# Side-chain replacements in a minibinder against dihydroneopterin aldolase

The target was dihydroneopterin aldolase from Sulfurovum.

Target sequence: MTVHIKELTIQTIIGILDFEREQEQNLIIDLEIDYDYVKNSFLNYADIVQEVTSHIKTKKYGLLEDAILELKDFLISKYPQIKTLYIKLTKPDIFENCHISLSKTWNF

Starting binder sequence: GLTPDERELRRILREINYLKRRHGPQSPEVRRLRHQAYRVGFRIARARRAARRAASGESAAANQ

The two are predicted to dock like this:
């Protein structure tokens, strides 16, 4: 079973530039989560959306690399049934004519 | 004291805060100002890096 969370858009502190540490900007989060569905053992995607949002806003990451790696550890710690995890983080506000994103996939 | 670019960045960030409450953080006006903030911010970062290199280069030149 795969949960797709697409274009989860939040306001957060993200980035290493001095002004990025003081001013929230848009961050777009895409997740794909493969898990083994067994009776009475589902992934609550509403909880995941809220937990991911709160985690990122609280941690105020600098590098997208660190945000991705630590978000992975956070999710697999809370949801041990996850088999495959894809995370993409996009900063849409840097350039007028492109969006910058990083992504990674894990198999557990 | 602030450099002219640092003063300009402060003005842009204040305007972003004002406009995002009126029009929303994803509005074209706010996004346009964020692009401007990044252009000025990259210029400031380059200038600071060049100043650090000049200070190090002066030390290295003295050792020649």
């Amino acid at each position: 079973m795969t949960v797709h969370i697409k274009e989860l858009t939040i306001q957060t502190i993200i980035g290493i530039l001095d002004f990025e540490r003081e001013q929230e900007q848009n961050l777009i989060i895409d997740l794909e989560i493969d898990y083994d569905y067994v009776k009475n053992s589902f992934l609550n995607y509403a909880d995941i959306v809220q937990e991911v949002t709160s985690h990122i806003k609280t941690k105020k990451y600098g590098l997208l690399e660190d945000a991705i790696l630590e978000l992975k550890d956070f999710l697999i710690s809370k949801y041990p049934q996850i088999k495959t995890l894809y995370i993409k983080l996009t900063k849409p506000d840097i350039f007028e004519n492109c969006h910058i994103s990083l992504s990674k996939t894990w198999n557990f | 004291g602030l450099t002219p670019d640092e003063r300009e960045l402060r003005r842009i960030l204040r305007e972003i805060n004002y406009l995002k409450r009126r029009h929303g953080p994803q509005s074209p006006e706010v996004r346009r100002l964020r692009h401007q903030a990044y252009r000025v911010g990259f210029r400031i970062a380059r200038a600071r890096r060049a100043a650090r290199r000049a200070a190090s280069g002066e030390s290295a030149a003295a050792n020649q």

All structures and binding outcomes described here were predicted by computation, and none was measured experimentally.

1. The first design made the replacement Asn17His in the binder's first helix, where the asparagine only grazed target Gln23. The modelled interface deteriorated sharply against the starting design, which remained the parent. The variant could not be placed reliably on the target, and so marginal a contact did not explain the size of the loss.

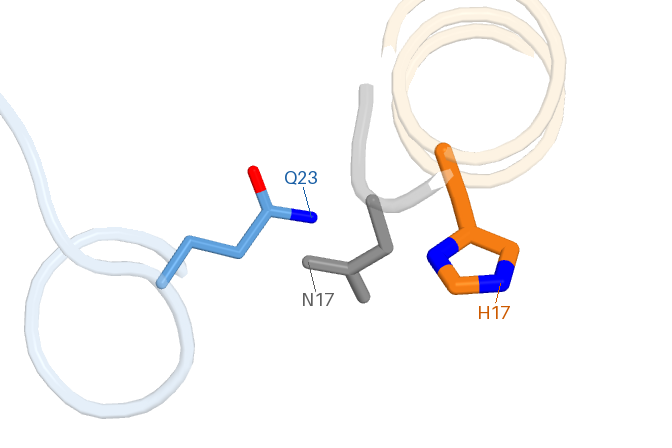
Asn17His beside target Gln23, with the old side chain in gray, the new one in orange and the target in blue. Dashes in these pictures mark polar contacts in a single prediction; a bond that most other predictions lack is treated as absent in the text.

2. Tyr38Leu altered the second helix, where the tyrosine lay against target Leu17, Phe19, Glu20, Asp93 and Ile94 and hydrogen-bonded to Glu20 and Gln25. A large predicted loss followed, with no dependable binding geometry. Leucine has neither the broad ring nor the hydroxyl, and probably could not serve a site that mixes nonpolar and polar partners.

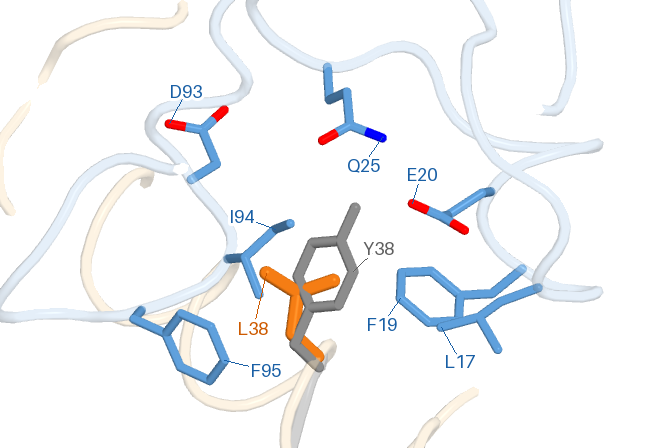
Tyr38Leu laid onto the parent's pose, among target Leu17, Phe19, Glu20, Gln25, Asp93 and Ile94.

3. Leu13Met replaced a first-helix residue that touched target Phe19 and Gln23, with a backbone hydrogen bond to the latter. The prediction was essentially unchanged, and the parent was kept. Methionine preserved those contacts and reached target Glu22, while binder Ala37 settled against Phe19. One nonpolar side chain apparently did much the same work as the other.

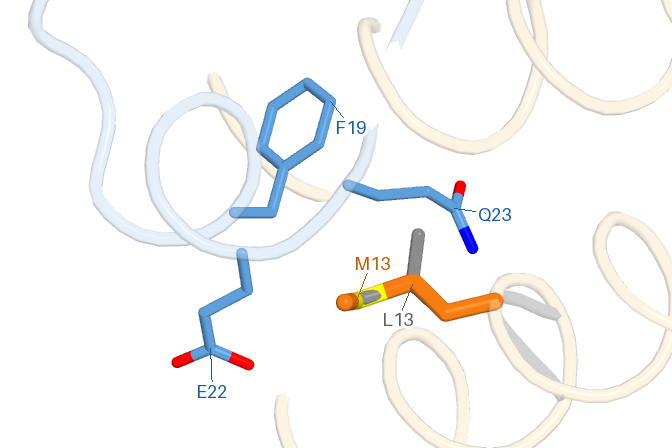
Leu13Met with target Phe19, Glu22 and Gln23.

4. Leu9Lys + Lys20Leu + Phe42Tyr involved both helices. Leu9 had rested on target Phe19, Lys20 had brushed Gln23, and Phe42 had covered Leu17, Ile94 and Phe95. The modelled interface deteriorated, and the binder's placement became uncertain. Bringing a charge and a hydroxyl to nonpolar surfaces may have been costly, but no single replacement could be blamed.

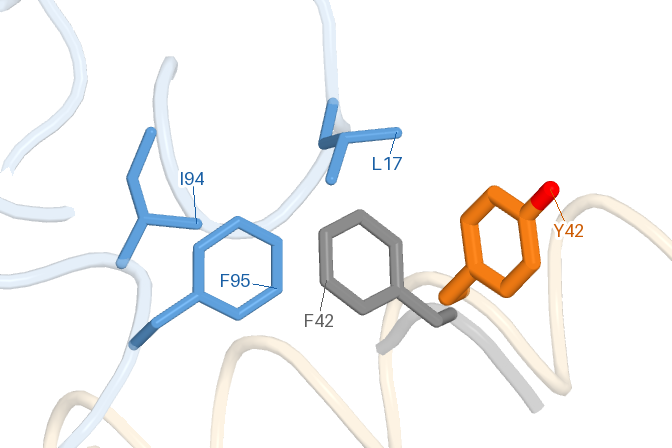
Phe42Tyr with target Leu17, Ile94 and Phe95.

5. His35Ile + Ala37Leu + Tyr38Ile put branched aliphatic side chains along the second helix. His35 had contacted target Asp93, Phe95 and Glu96, Ala37 had just reached Phe19, and Tyr38 had bridged the target segments around Phe19 and Asp93. The result was a predicted loss, without a trustworthy model of the complex. Removal of the tyrosine was a plausible cause, given design 2, although the other replacements could have contributed.

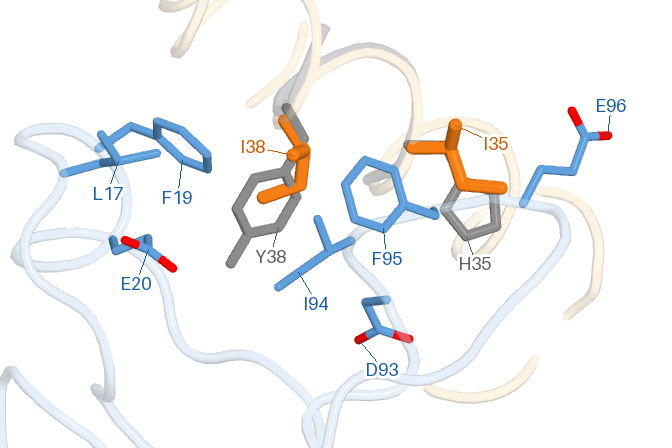
Tyr38Ile and His35Ile laid onto the parent's pose, near target Phe19, Glu20, Asp93, Phe95 and Glu96.

6. Ala37Met lengthened the small binder residue at the edge of target Phe19. The modelled interface neither improved nor deteriorated appreciably, so the starting design stayed the parent. Methionine packed against Phe19, but binder Leu13 lost that ring and its backbone hydrogen bond to target Gln23, and binder Tyr38 lost target Leu17. The added bulk seemed to trade one contact for others.

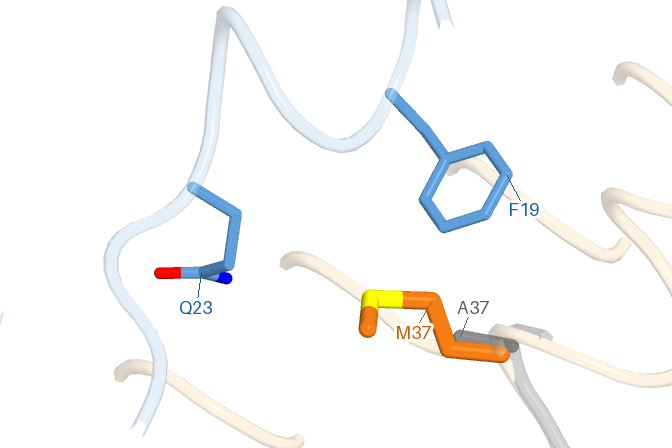
Ala37Met with target Phe19 and Gln23.

7. Arg34Trp replaced a second-helix arginine that formed a salt bridge with target Asp93, lay against Gln25 and Asp93, and hydrogen-bonded to Gln11 and the Glu24 backbone. The modelled interface improved greatly, and this design became the parent. Tryptophan packed across target Phe19, Gln23, Gln25 and Asp93. Binder Lys20 took over the bonds to Gln11 and Glu24, although Tyr38 lost touch with target Leu17. The gain probably arose because the indole added a broad packing surface while the lysine satisfied polar partners that the arginine had left.

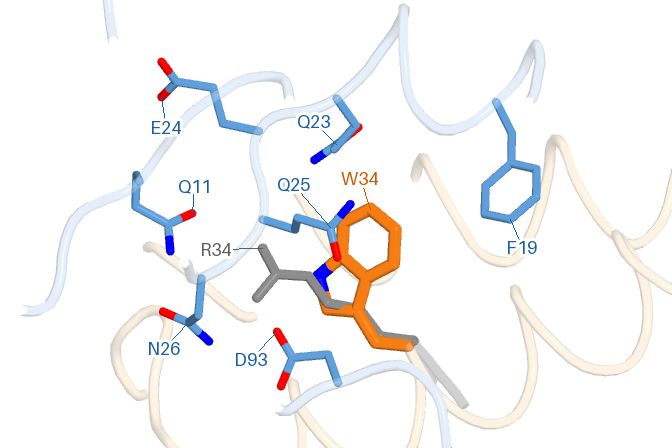
Arg34Trp among target Gln11, Phe19, Gln23, Glu24, Gln25 and Asp93.

8. Arg31Asn shortened a residue that, in the new parent, made a salt bridge with target Asp93 and hydrogen bonds to His99 and the Pro92 backbone. The predicted outcome was about level, and the replacement was not retained. Asparagine hydrogen-bonded to Asp93, and binder His35 gained a bond to that residue's backbone. Neutral hydrogen bonds could apparently stand in for the charge pair.

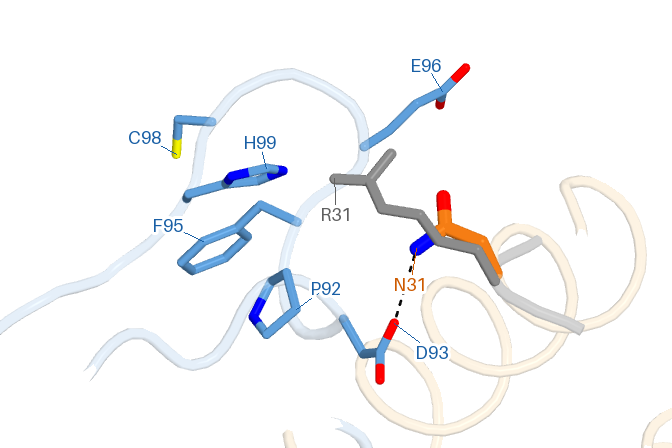
Arg31Asn with target Pro92, Asp93 and His99 and their neighbours.

9. In Leu9His + Gln26Ser + Arg48Lys, the original binder residues had respectively touched target Phe19, packed from the loop against Thr9, and formed a salt bridge with Asp18. The combination brought a predicted loss. His9 still met Phe19 and Lys48 kept the salt bridge, whereas Ser26 left Thr9 and only skimmed target Asn26. Poorer loop packing or a more polar neighbour for Phe19 may have been responsible, but the effects were not separated.

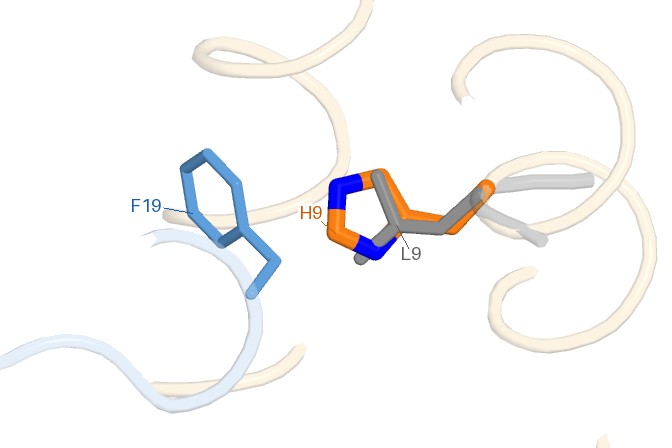
Leu9His beside target Phe19.

10. Arg10Asn + Leu13Thr + Ile16Leu altered the first helix. Arg10 had no persistent target contact, Leu13 leaned on target Gln23, and Ile16 scarcely reached it. The modelled interface deteriorated. Asn10 likewise found no steady partner, while Thr13 and Leu16 both packed against Gln23, the former adding a backbone hydrogen bond. Binder Lys20 switched a bond from target Gln11 to Gln23, and Ala37 met target Phe19. These contacts did not explain the loss, though the low helix propensity of threonine and asparagine might have mattered.

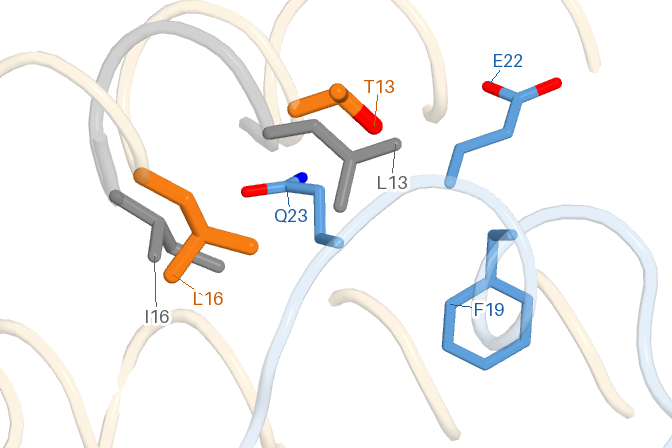
Leu13Thr and Ile16Leu with target Phe19, Glu22 and Gln23.

11. Leu13Met + Asn17His + Ala45Glu changed the leucine resting on target Gln23, the asparagine grazing it, and a second-helix alanine with no regular partner. A predicted gain made this design the parent. Met13 packed against target Phe19 and Gln23, both Met13 and His17 made backbone hydrogen bonds to Gln23, and Glu45 lay against target Leu17. Elsewhere in the binder, Lys20 exchanged target Gln11 for Gln23, Ala37 gained Phe19, and Arg31 lost His99. Alone in the starting design, Leu13Met had been neutral and Asn17His very damaging. Their effects may therefore have depended on their surroundings, now including Trp34, and no one replacement could be credited.

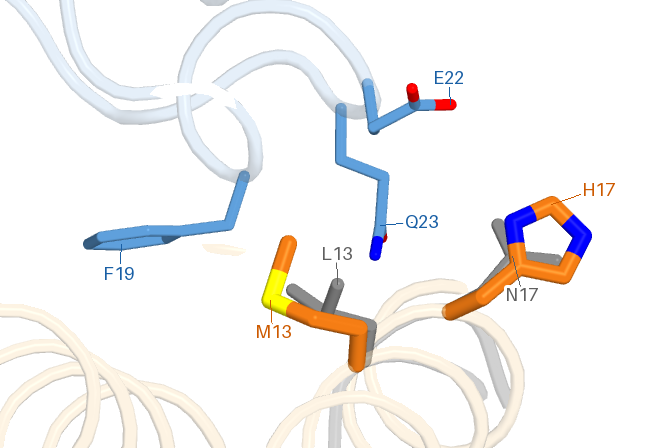
Leu13Met and Asn17His with target Phe19, Glu22 and Gln23.

12. Glu45Asp removed a methylene group from the binder side chain lying against target Leu17. The modelled interface held roughly steady, and the parent kept its glutamate. Aspartate made the same contact, suggesting that the exact length of this side chain mattered little.

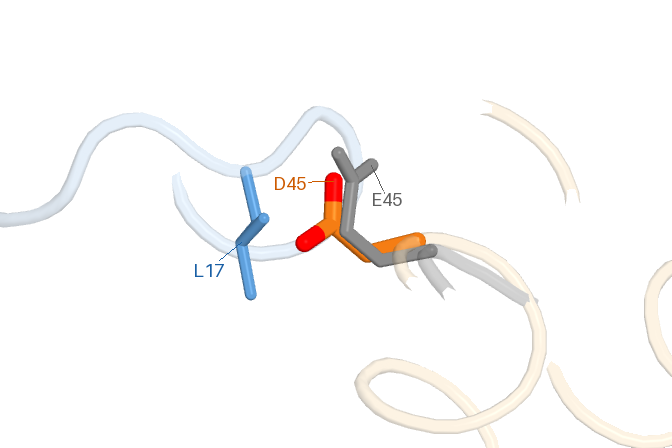
Glu45Asp beside target Leu17.

13. Trp34Ser put a small polar residue in place of the indole that spanned target Phe19, Gln23, Gln25 and Asp93. The predicted loss was large. Serine made only glancing contact with Asp93. Binder His17 and Lys20 lost their hydrogen bonds to target Gln23, and Arg31 its bond to the Pro92 backbone, although Tyr38 regained target Leu17. The tryptophan thus appeared to support neighbouring polar contacts as well as providing its own packing.

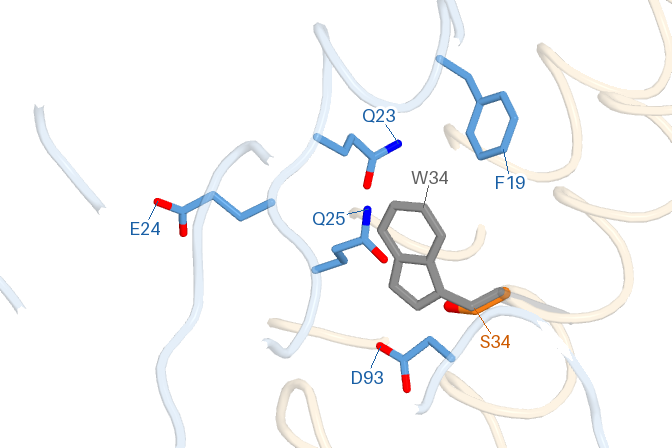
Trp34Ser among target Phe19, Gln23, Glu24, Gln25 and Asp93.

14. Lys20Tyr replaced the lysine that hydrogen-bonded to target Gln23 and the Glu24 backbone. The modelled interface deteriorated markedly. Tyrosine bonded to Glu24, but binder Met13 and His17 lost their backbone bonds to Gln23, and Met13 no longer packed against it. A rigid ring probably could not reproduce the reach of the flexible amine without disturbing the first helix's fit.

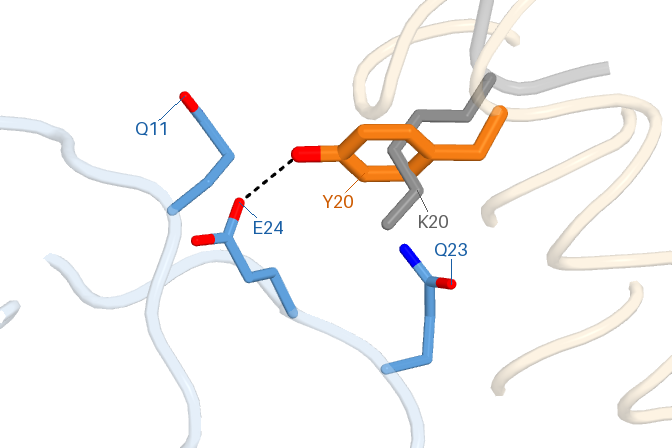
Lys20Tyr with target Gln11, Gln23 and Glu24.

15. Trp34Tyr substituted another aromatic residue for the tryptophan contacting target Phe19, Gln23, Gln25 and Asp93. It produced a large predicted loss, and no reliable arrangement of the complex emerged. Together with the arginine and serine variants, this suggested that the site favored the size and shape of the indole, with aromatic character alone being insufficient.

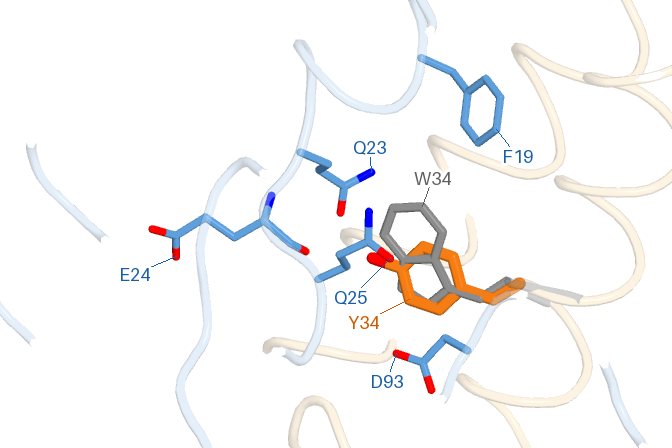
Trp34Tyr laid onto the parent's pose, with target Phe19, Gln23, Glu24, Gln25 and Asp93.

16. Met13Leu + His17Asn + Phe42Met restored two starting residues and altered the second helix. Met13 had packed against target Phe19 and Gln23, it and His17 had made backbone bonds to Gln23, and Phe42 had covered Leu17, Ile94 and Phe95. The modelled interface deteriorated severely. Leu13 and Asn17 still hydrogen-bonded to Gln23, but Leu13 and Ala37 did not pack against Phe19, and Lys20 returned from Gln23 to target Gln11. Met42 hardly reached Ile94. Uncovering that nonpolar patch was a likely contributor, though inseparable from the reversions.

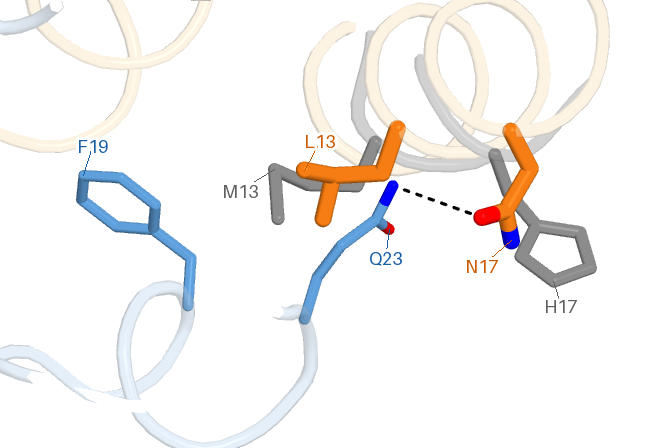
Met13Leu and His17Asn with target Phe19 and Gln23.

Design 11 was the best overall. It carried Leu13Met + Asn17His + Arg34Trp + Ala45Glu, had a confidently modelled interface, and represented a large predicted gain over the start.

Final binder sequence: GLTPDERELRRIMREIHYLKRRHGPQSPEVRRLWHQAYRVGFRIERARRAARRAASGESAAANQ

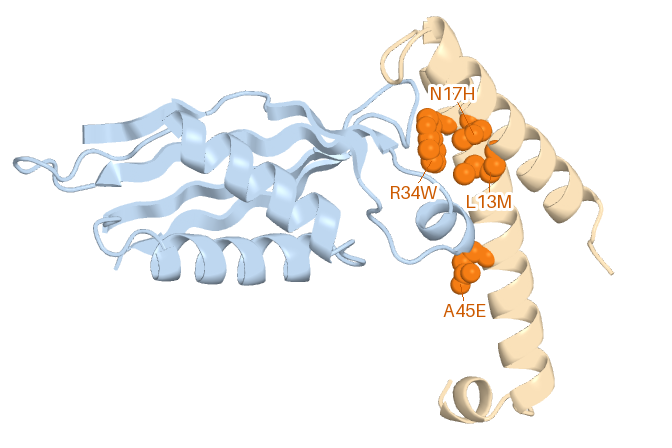
The final complex, with the target in pale blue, the binder in pale orange and the side chains that differ from the start as orange spheres.

Against this target, the predictions favored large aromatic side chains on the binder's second helix. Tryptophan at position 34 spanned target Phe19, Gln23, Gln25 and Asp93. Tyrosine at 38 combined packing with hydrogen bonds to target Glu20, Gln25 and Lys91. Phenylalanine at 42 covered target Leu17, Ile94 and Phe95, although its importance, like that of binder His35, was inferred only from combined replacements.

On the first helix, the predictions favored lysine at 20 as a flexible hydrogen-bond donor to target Gln23 and Glu24 and, less certainly, nonpolar residues at 9 and 13 around target Phe19. Histidine at 17 was accepted only in company with other replacements. Binder positions 31, 37 and 45 tolerated the single replacements tried. The changes to avoid were smaller side chains at 34, aliphatic ones at 38 and tyrosine at 20, and possibly added polarity against the target's nonpolar patches.